# Side-chain swaps in a minibinder against Cas4

The target is the bacterial CRISPR-associated exonuclease Cas4: MNTVDFQFITPSHVLHYLFCPRFAYFLYVLHIDEHENRRRLVMKGRDIHALKMVQNKEYLRSKIGVKDKVIDLYLSSHKLHLVGRVDEALFLNDGTAAPLDYKFAFWENRIYKTLRIQQTLYALLIEEKYNIPVHKAYLVYVRSKNHIEELPITLETKKNALDIVHEIFSIVNDGSFPNAKVSKRKCEDCAFRNICVR

The starting design is a helical minibinder of 88 residues: MIDIFDAVPKDFSQEIFAFVEELQEEHGLNISFEELREVLSEEFPEYAEEIKKAIEENDFEKYKELQDKLKPLMKEKIKEIIRERKKQ

The predicted pose of the binder on its target:
């Protein structure tokens, strides 16, 4: 049997790419072990307990018009080679669907780019699975008393997310060495700063 | 019996799911991930209990160690399941 030609892109690929495209290259093309330095980069904001304990299977959130939901949904797209585990997929009274994710964090008056891209990818996966349009996503900031934020999902945000998936695919599956395209400040925190030709 | 995927972090489960999808595409199979979750949960009950205990004790190092040991074992079990389905 031949080897698999294509890896499926995960949210971790997206996270590492958005930190720096070359960081994803070193991890996923060169397979360079980052044990010690990986801790410094990926431990921010994580808590073993909280994300598993906050989900309420019976709560529909009627104030945002939820008619029904599916929780803990595993989605894949074989055409995009993309996977995701969505905390909740909401089916709204207006006939649309929306991903909802819990974040163990304080609300900081903005939605970070990594979350915006991840939620847009979940929106694409939900649209493919159910053939129901997605126009918005929701984030619940658990450490701010379950503060909920709405994120618009538009044709422009979908196009941007698809461009990112395409670039990640080029790196991970074709082995293309990318431009860094990040500030030198990020390089100071990079696990691979000593081997990167920048 | 707890579902092993409720005990592990989201990124762990997404990596395993990606591995399953890669193997299924390679072999032309279409096994539901929900079926695989059940089989994997039945295969690794001691890991599920140890991970649960590490969470209760806030033992981050044990939690990570258990995941690092479990991941290759899960991938091998998934390969076995795929081989058996090919034999039909």
């Amino acid at each position: 049997m031949n080897t698999v030609d294509f890896q499926f892109i995960t949210p971790s690929h997206v996270l590492h790419y958005l930190f720096c495209p070359r960081f994803a290259y070193f991890l996923y093309v060169l397979h360079i072990d980052e044990h010690e330095n990986r801790r410094r980069l990926v431990m921010k904001g994580r808590d073993i307990h909280a994300l598993k304990m906050v989900q309420n299977k019976e709560y529909l959130r009627s104030k945002i018009g939820v008619k029904d939901k599916v929780i803990d949904l595993y989605l894949s797209s074989h055409k995009l080679h993309l996977v995701g585990r969505v905390d909740e997929a909401l089916f709204l009274n207006d006939g649309t669907a929306a991903p909802l994710d819990y974040k163990f964090a304080f609300w900081e008056n903005r939605i970070y780019k990594t979350l915006r891209i991840q939620q847009t990818l979940y929106a694409l996966l939900i649209e493919e699975k159910y053939n129901i349009p997605v126009h918005k996503a929701y984030l619940v900031y658990v450490r701010s008393k379950n503060h909920i934020e709405e994120l618009p999902i538009t044709l422009e945000t979908k196009k941007n997310a698809l461009d990112i998936v395409h670039e990640i695919f080029s790196i991970v599956n074709d082995g293309s060495f990318p431009n860094a395209k990040v500030s030198k400040r990020k390089c100071e925190d990079c696990a691979f700063r000593n081997i990167c030709v920048r | 019996m707890i579902d092993i995927f409720d005990a592990v972090p989201k990124d762990f489960s997404q990596e395993i799911f990606a591995f399953v999808e890669e193997l299924q595409e390679e072999h032309g199979l279409n096994i539901s991930f929900e079926e695989l979750r059940e089989v994997l949960s039945e295969e690794f009950p001691e890991y599920a209990e140890e991970i649960k205990k590490a969470i209760e004790e806030n033992d981050f190092e044990k939690y990570k160690e258990l995941q690092d040991k479990l991941k290759p074992l899960m991938k091998e079990k998934i390969k076995e399941i795929i081989r058996e389905r090919k034999k039909q």

The binder's first helix lies across target strands carrying Tyr74, Ser76, Val83 and Arg85, and reaches loops bearing target Phe8 and His78. Its third and fourth helices meet a helical stretch around target Ile48. All structures and effects on binding here come from computation, not experiment.

Each mutant is compared with the parent, the best design so far, which stays unless I say otherwise. Residues belong to the binder unless marked as the target's.

## 1. F5H/E25D

Phe5 hydrogen-bonds through its backbone to target Arg85, and Glu25 bonds to target His78 and His81. Against the parent, this mutant is predicted to bind far more weakly. It has no reliable pose. The shorter Asp might fall short of the histidines, though either swap could be responsible.

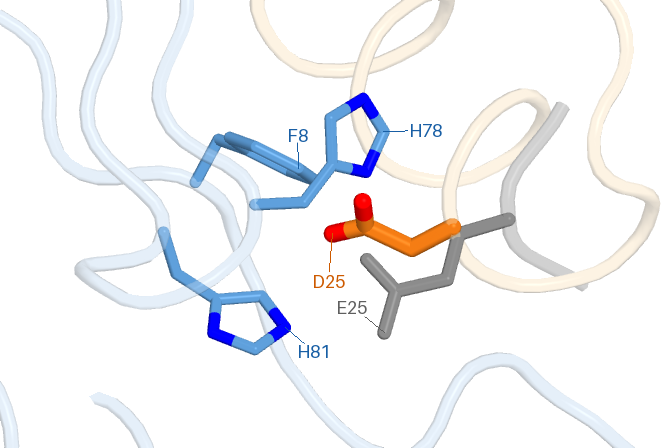
E25D overlaid on the parent's pose near target Phe8, His78 and His81, with the old side chain gray, the new orange and the target blue. The close-ups each come from a single predicted structure, whose polar contacts are dashed; the text goes by what most predictions agree on, which may be fewer bonds.

## 2. F17A/E26K

Phe17 rests on target Tyr74, Leu75, Ser76 and Val83, while Glu26 grazes the target's N-terminus. The pair is a predicted gain for binding and becomes the parent.

Ala17 keeps only target Tyr74, but Lys26 forms a salt bridge with target Asp5, and the pose shifts to bring Pro9 and Asp11 against target Lys44. The new charge pairs may outweigh the lost packing.

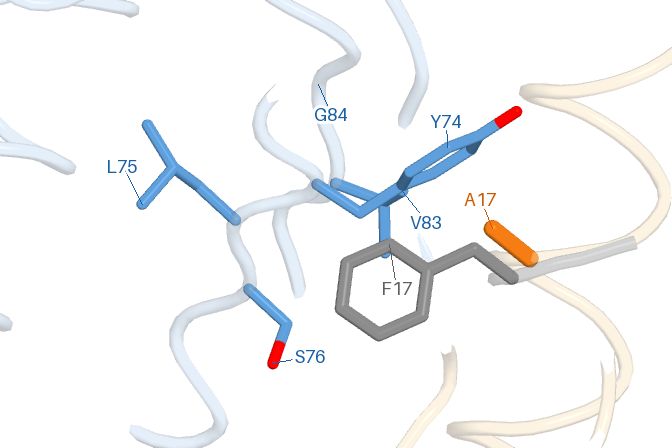
F17A beside target Tyr74, Leu75, Ser76 and Val83.

## 3. K10H/E21V

Lys10 bonds to the backbone of target Arg85 and pairs with target Asp87 and Asp101. Glu21 lies against target Phe8, Ser76 and Val83 and bonds to target His78. These swaps are expected to weaken the complex greatly. No dependable pose emerges, though Val's inability to make that side-chain bond may contribute.

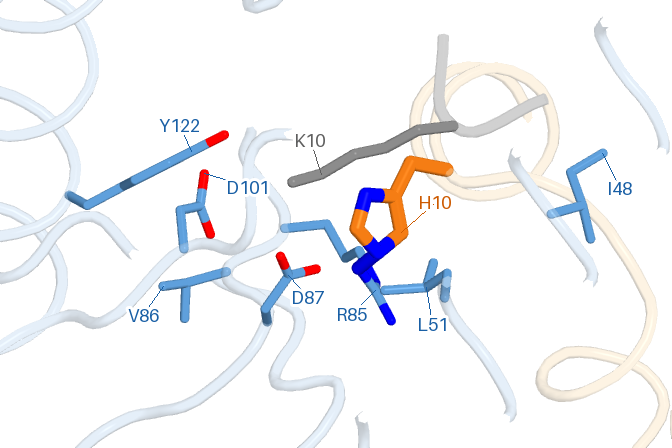
K10H near target Arg85, Asp87 and Asp101.

## 4. E15Y/Y63V

Glu15 just brushes target Thr10, and Tyr63, in helix 4, leans on target Leu41 and Val42. After the swaps, predicted affinity is much lower. The binder's placement is uncertain; perhaps Val is too small to cover that hydrophobic patch.

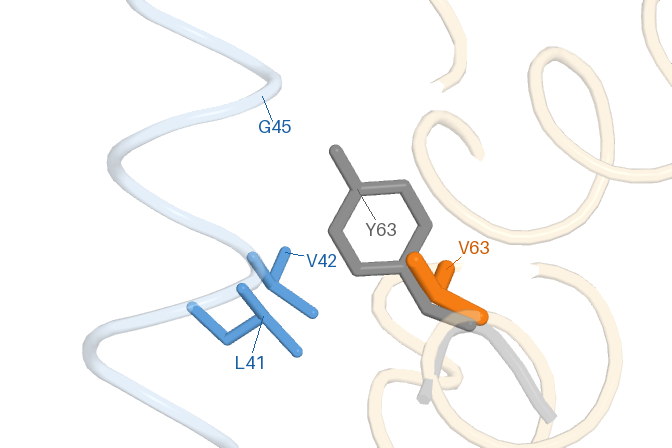
Y63V overlaid on the parent's pose near target Leu41, Val42 and Gly45.

## 5. E21I/F60L

Glu21 bonds to target His78, while Phe60 in helix 4 sits against target Arg38, Arg39 and Val42. This mutant is modelled as binding far more weakly than the parent.

Ile21 retains only target Phe8, Leu60 moves to target Met43 and Ile48, and Glu25 trades target His81 for His78. Disturbing the polar network around these histidines is a plausible cost.

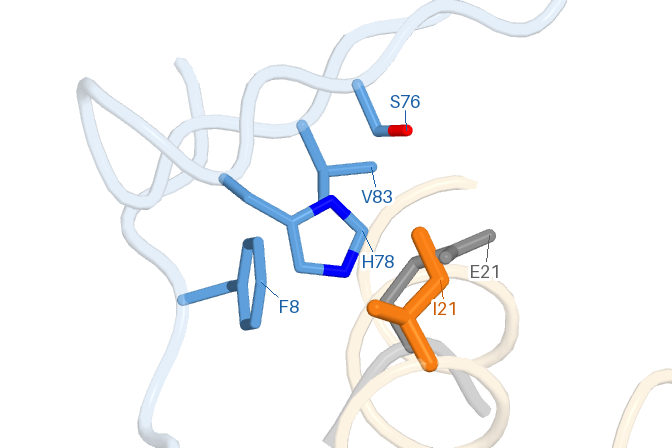
E21I among target Phe8, Ser76, His78 and Val83.

## 6. E22W/E56W

Glu22 contacts target Phe8, and Glu56 in helix 3 skims target Arg46. The two tryptophans are a large predicted loss for binding. Their bulk may be hard to accommodate, but there is no trustworthy pose to check.

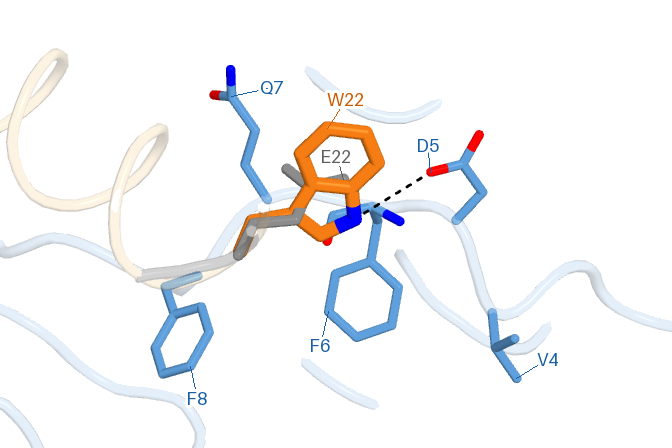
E22W beside target residues Val4 through Phe8.

## 7. K10Y/F60W

Lys10 reaches target Asp87 and Asp101, and Phe60 lies by target Arg38 and Val42. This pair of swaps is expected to weaken the complex severely. The mutant finds no settled placement, so contacts cannot tell us which ring is the trouble.

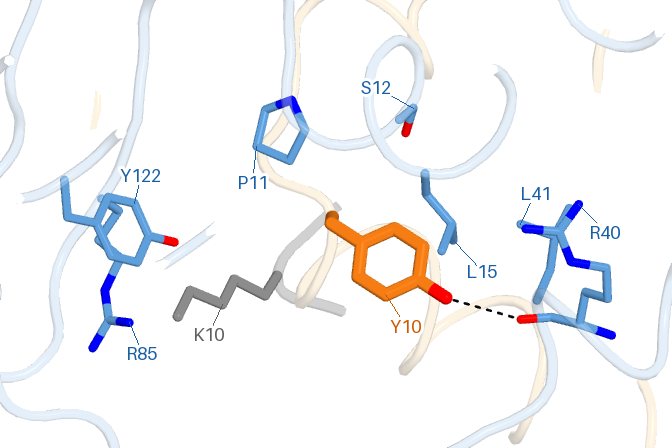
K10Y with target Pro11, Leu41, Arg85 and Tyr122.

## 8. Q14Y/F33W

Gln14 fits against target Thr10, Pro11 and Gly84, bonding to target Tyr122 and the backbone of target Arg85. Phe33 in helix 2 touches target Tyr74. With these swaps, computed affinity is much lower.

Trp33 keeps its contact, but Tyr14 loses both hydrogen bonds, and Lys10 lets go of target Arg85. Position 14 probably has too little room for a ring.

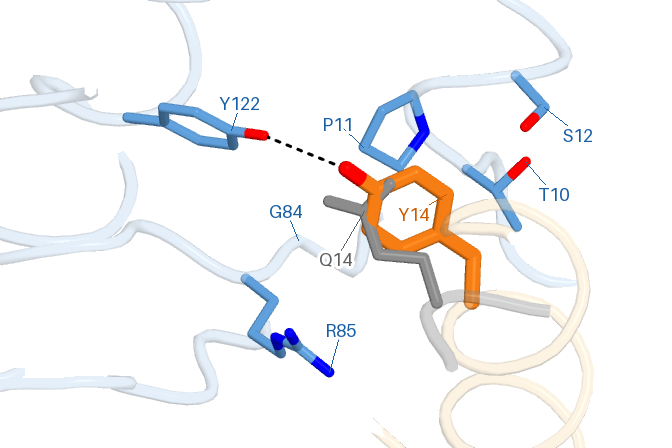
Q14Y among target Thr10, Pro11, Arg85 and Tyr122.

## 9. P9N/S13D

Pro9, just before helix 1, rests on target Lys44, and Ser13 hydrogen-bonds to target Tyr74 and Arg85. Compared with the parent, the mutant is predicted to bind far more weakly.

It adopts a different pose in which neither new residue holds a lasting contact. Proline's rigidity or serine's small size may help seat the helix.

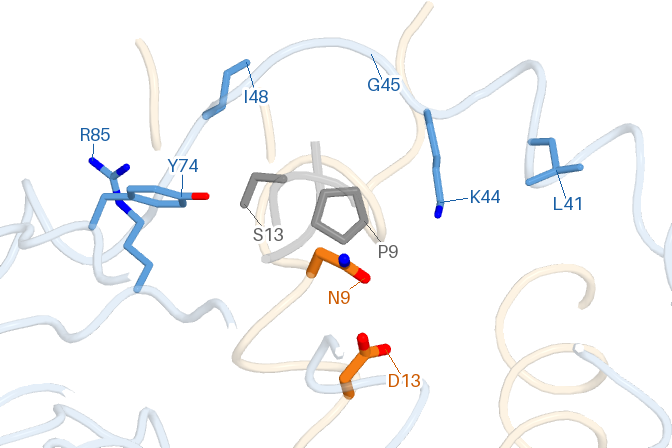
P9N/S13D with target Lys44, Tyr74 and Arg85.

## 10. K10I/F60L

Lys10 runs along target Arg85 to the two aspartates, and Phe60 covers target Arg38, Arg39 and Val42. The combination is a heavy loss for modelled binding, leaving no convincing pose. Both mutants containing F60L have fared badly, which casts suspicion on it without isolating it.

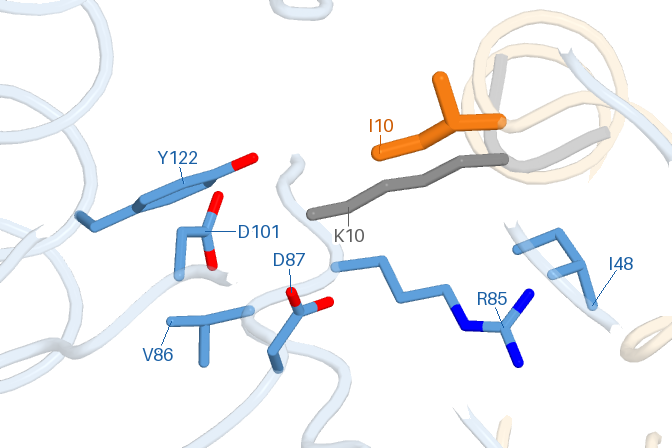
K10I overlaid on the parent's pose near target Ile48, Arg85, Asp87 and Asp101.

## 11. A18M/E21V

Ala18 and Glu21, a helical turn apart, both touch target Phe8, and Glu21 also bonds to target His78. The swaps are expected to weaken the complex sharply. The pose is unresolved, but every mutant with a β-branched hydrophobe at 21 has lost ground, suggesting that glutamate's reach and polarity matter.

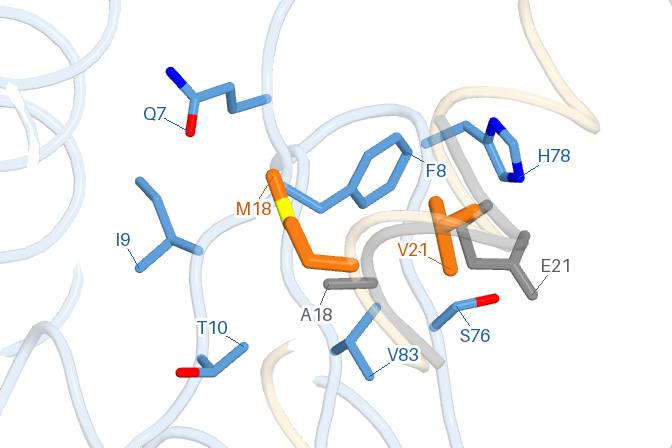
A18M/E21V overlaid on the parent's pose near target Phe8, Ser76, His78 and Val83.

## 12. P9L/R37Y

Pro9 meets target Lys44, and Arg37 in helix 2 forms a salt bridge with target Asp72. After these swaps, predicted affinity is far lower. With no credible pose, the contacts leave the drop unexplained.

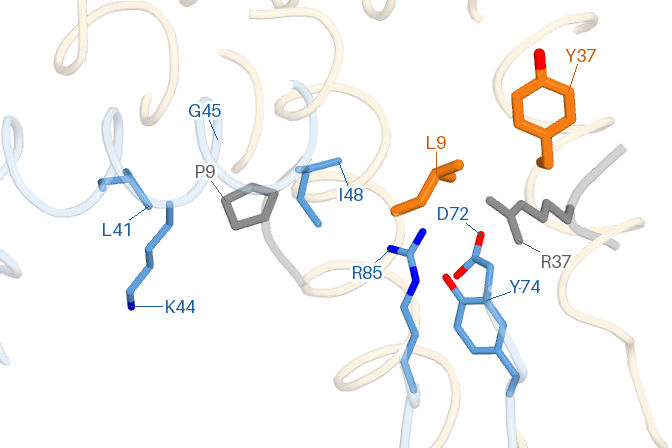
P9L/R37Y overlaid on the parent's pose near target Lys44, Asp72 and Tyr74.

## 13. F33Y/I55D

Phe33 touches target Tyr74. Ile55 in helix 3 lies on target Gly45 and Arg46, with its backbone bonded to that arginine. The mutant is computed to bind much more weakly than the parent. It cannot be placed reliably; desolvating a carboxylate at 55 is one possible penalty.

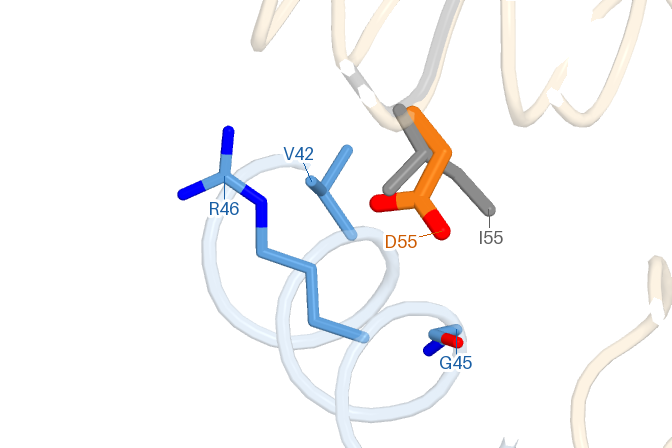
I55D overlaid on the parent's pose near target Val42, Gly45 and Arg46.

## 14. Q14E/Q24N

Gln14 bonds to target Tyr122 and the backbone of target Arg85, whereas Gln24 has no persistent partner on the target. The pair is a predicted gain for binding and is carried forward.

Glu14 keeps the packing and the backbone bond but loses the bond to target Tyr122. Asn24 grazes target His78, to which Glu25 gains a hydrogen bond. A similarly shaped but negative side chain may suit the neighbourhood of target Arg85, although neither swap is tested alone.

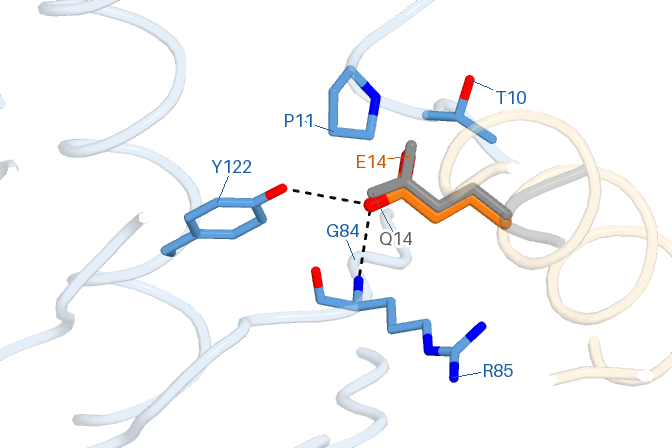
Q14E among target Thr10, Pro11, Gly84, Arg85 and Tyr122.

## 15. N24D/K26A

Asn24 only brushes target His78, while Lys26 pairs with target Asp5. These swaps are expected to weaken the complex.

Asp24 remains marginal, Ala26 cannot make the salt bridge, and Pro9 and Asp11 lose their packing and salt bridge with target Lys44. The missing charge pairs seem the likeliest cause.

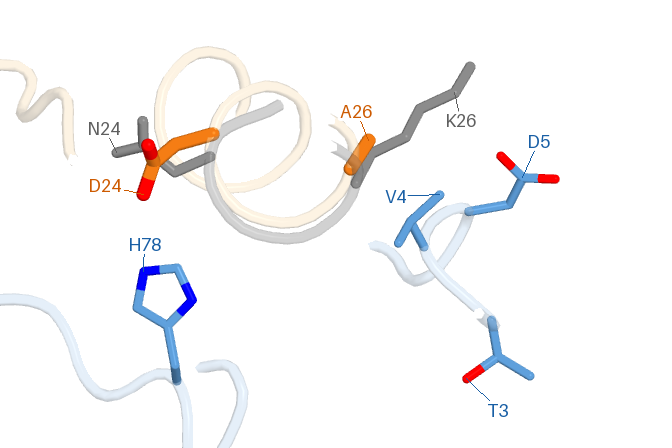
N24D/K26A near target Val4, Asp5 and His78.

## 16. K10L/A17F

Lys10 holds its salt bridges to target Asp87 and Asp101, and Ala17 touches only target Tyr74. After the swaps, predicted affinity is higher, and this mutant becomes the parent.

Leu10 nestles against target Ile48 and Arg85, and the restored Phe17 again spans target Tyr74, Leu75, Ser76 and Val83. Nonpolar packing apparently compensates for the lost salt bridges and hydrogen bonds to target Arg85. Leu may fit where His, Tyr and Ile do not, or may simply have a better companion swap.

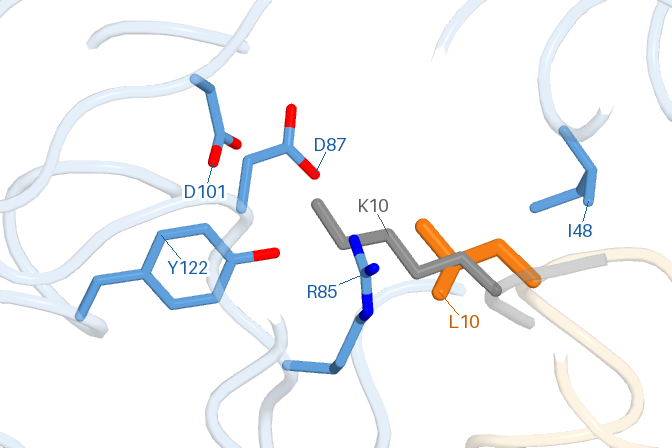
K10L among target Ile48, Arg85, Asp87 and Asp101.

## 17. R37P/I55N

Arg37 pairs with target Asp72, and Ile55 now sits on target Val42 and Gly45. Mutant and parent are predicted to bind about equally, so the parent stays.

Pro37 gives up the salt bridge, while Asn55 hydrogen-bonds to target Arg46 and the backbone of target Val42. The effects may cancel, or both may be small.

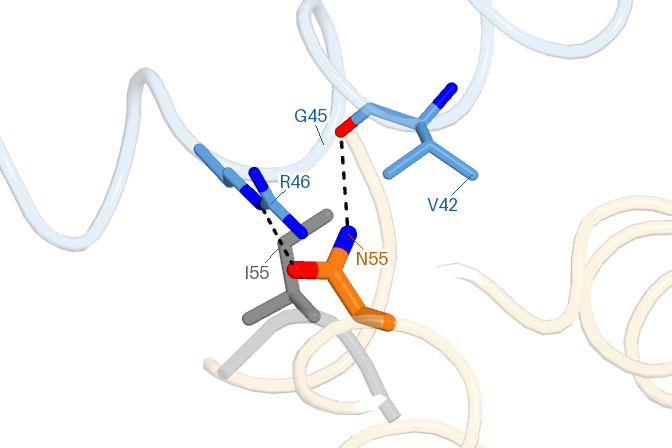
I55N beside target Val42, Gly45 and Arg46.

## What the target wants

The best design is mutant 16, predicted to bind far better than the start and differing from it by K10L/Q14E/Q24N/E26K: MIDIFDAVPLDFSEEIFAFVEELNEKHGLNISFEELREVLSEEFPEYAEEIKKAIEENDFEKYKELQDKLKPLMKEKIKEIIRERKKQ

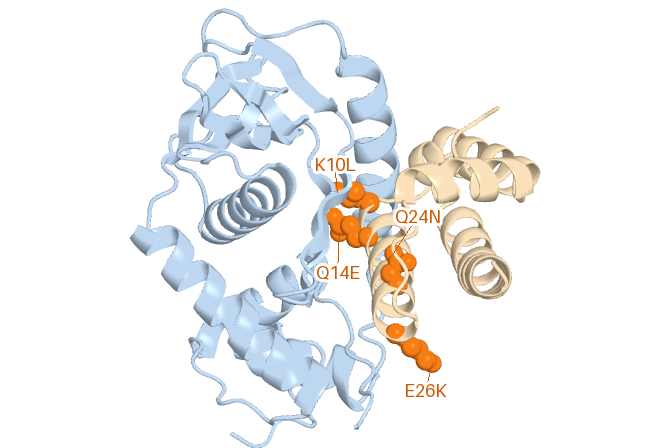
The final complex, with the target pale blue, the binder pale orange and side chains that differ from the start as orange spheres.

Because the swaps come in pairs, preferences at single positions are inferences. The predictions favor an interface carried by helix 1, with Phe17 covering the target's strands and Leu10 against target Ile48 and Arg85. Around these they favor small residues at 13 and 18, Glu14 beside target Pro11, Glu21 and Glu25 bonding within the target's Ser76, His78 and His81 cluster, and Glu22 on target Phe8. Complementary charges flank this surface: Asp11 faces target Lys44, and Lys26 faces target Asp5.

Outside that helix, they favor keeping Pro9, Phe33 against target Tyr74, and Phe60 and Tyr63 along the target's helical stretch. Positions 37 and 55 look more flexible, at least in accepting Pro and Asn together.

The predictions argue against bulky rings at 14 or 22, β-branched hydrophobes at 21, Asp at 13, 25 or 55, smaller side chains at 60 or 63, and removing the positive charge at 26.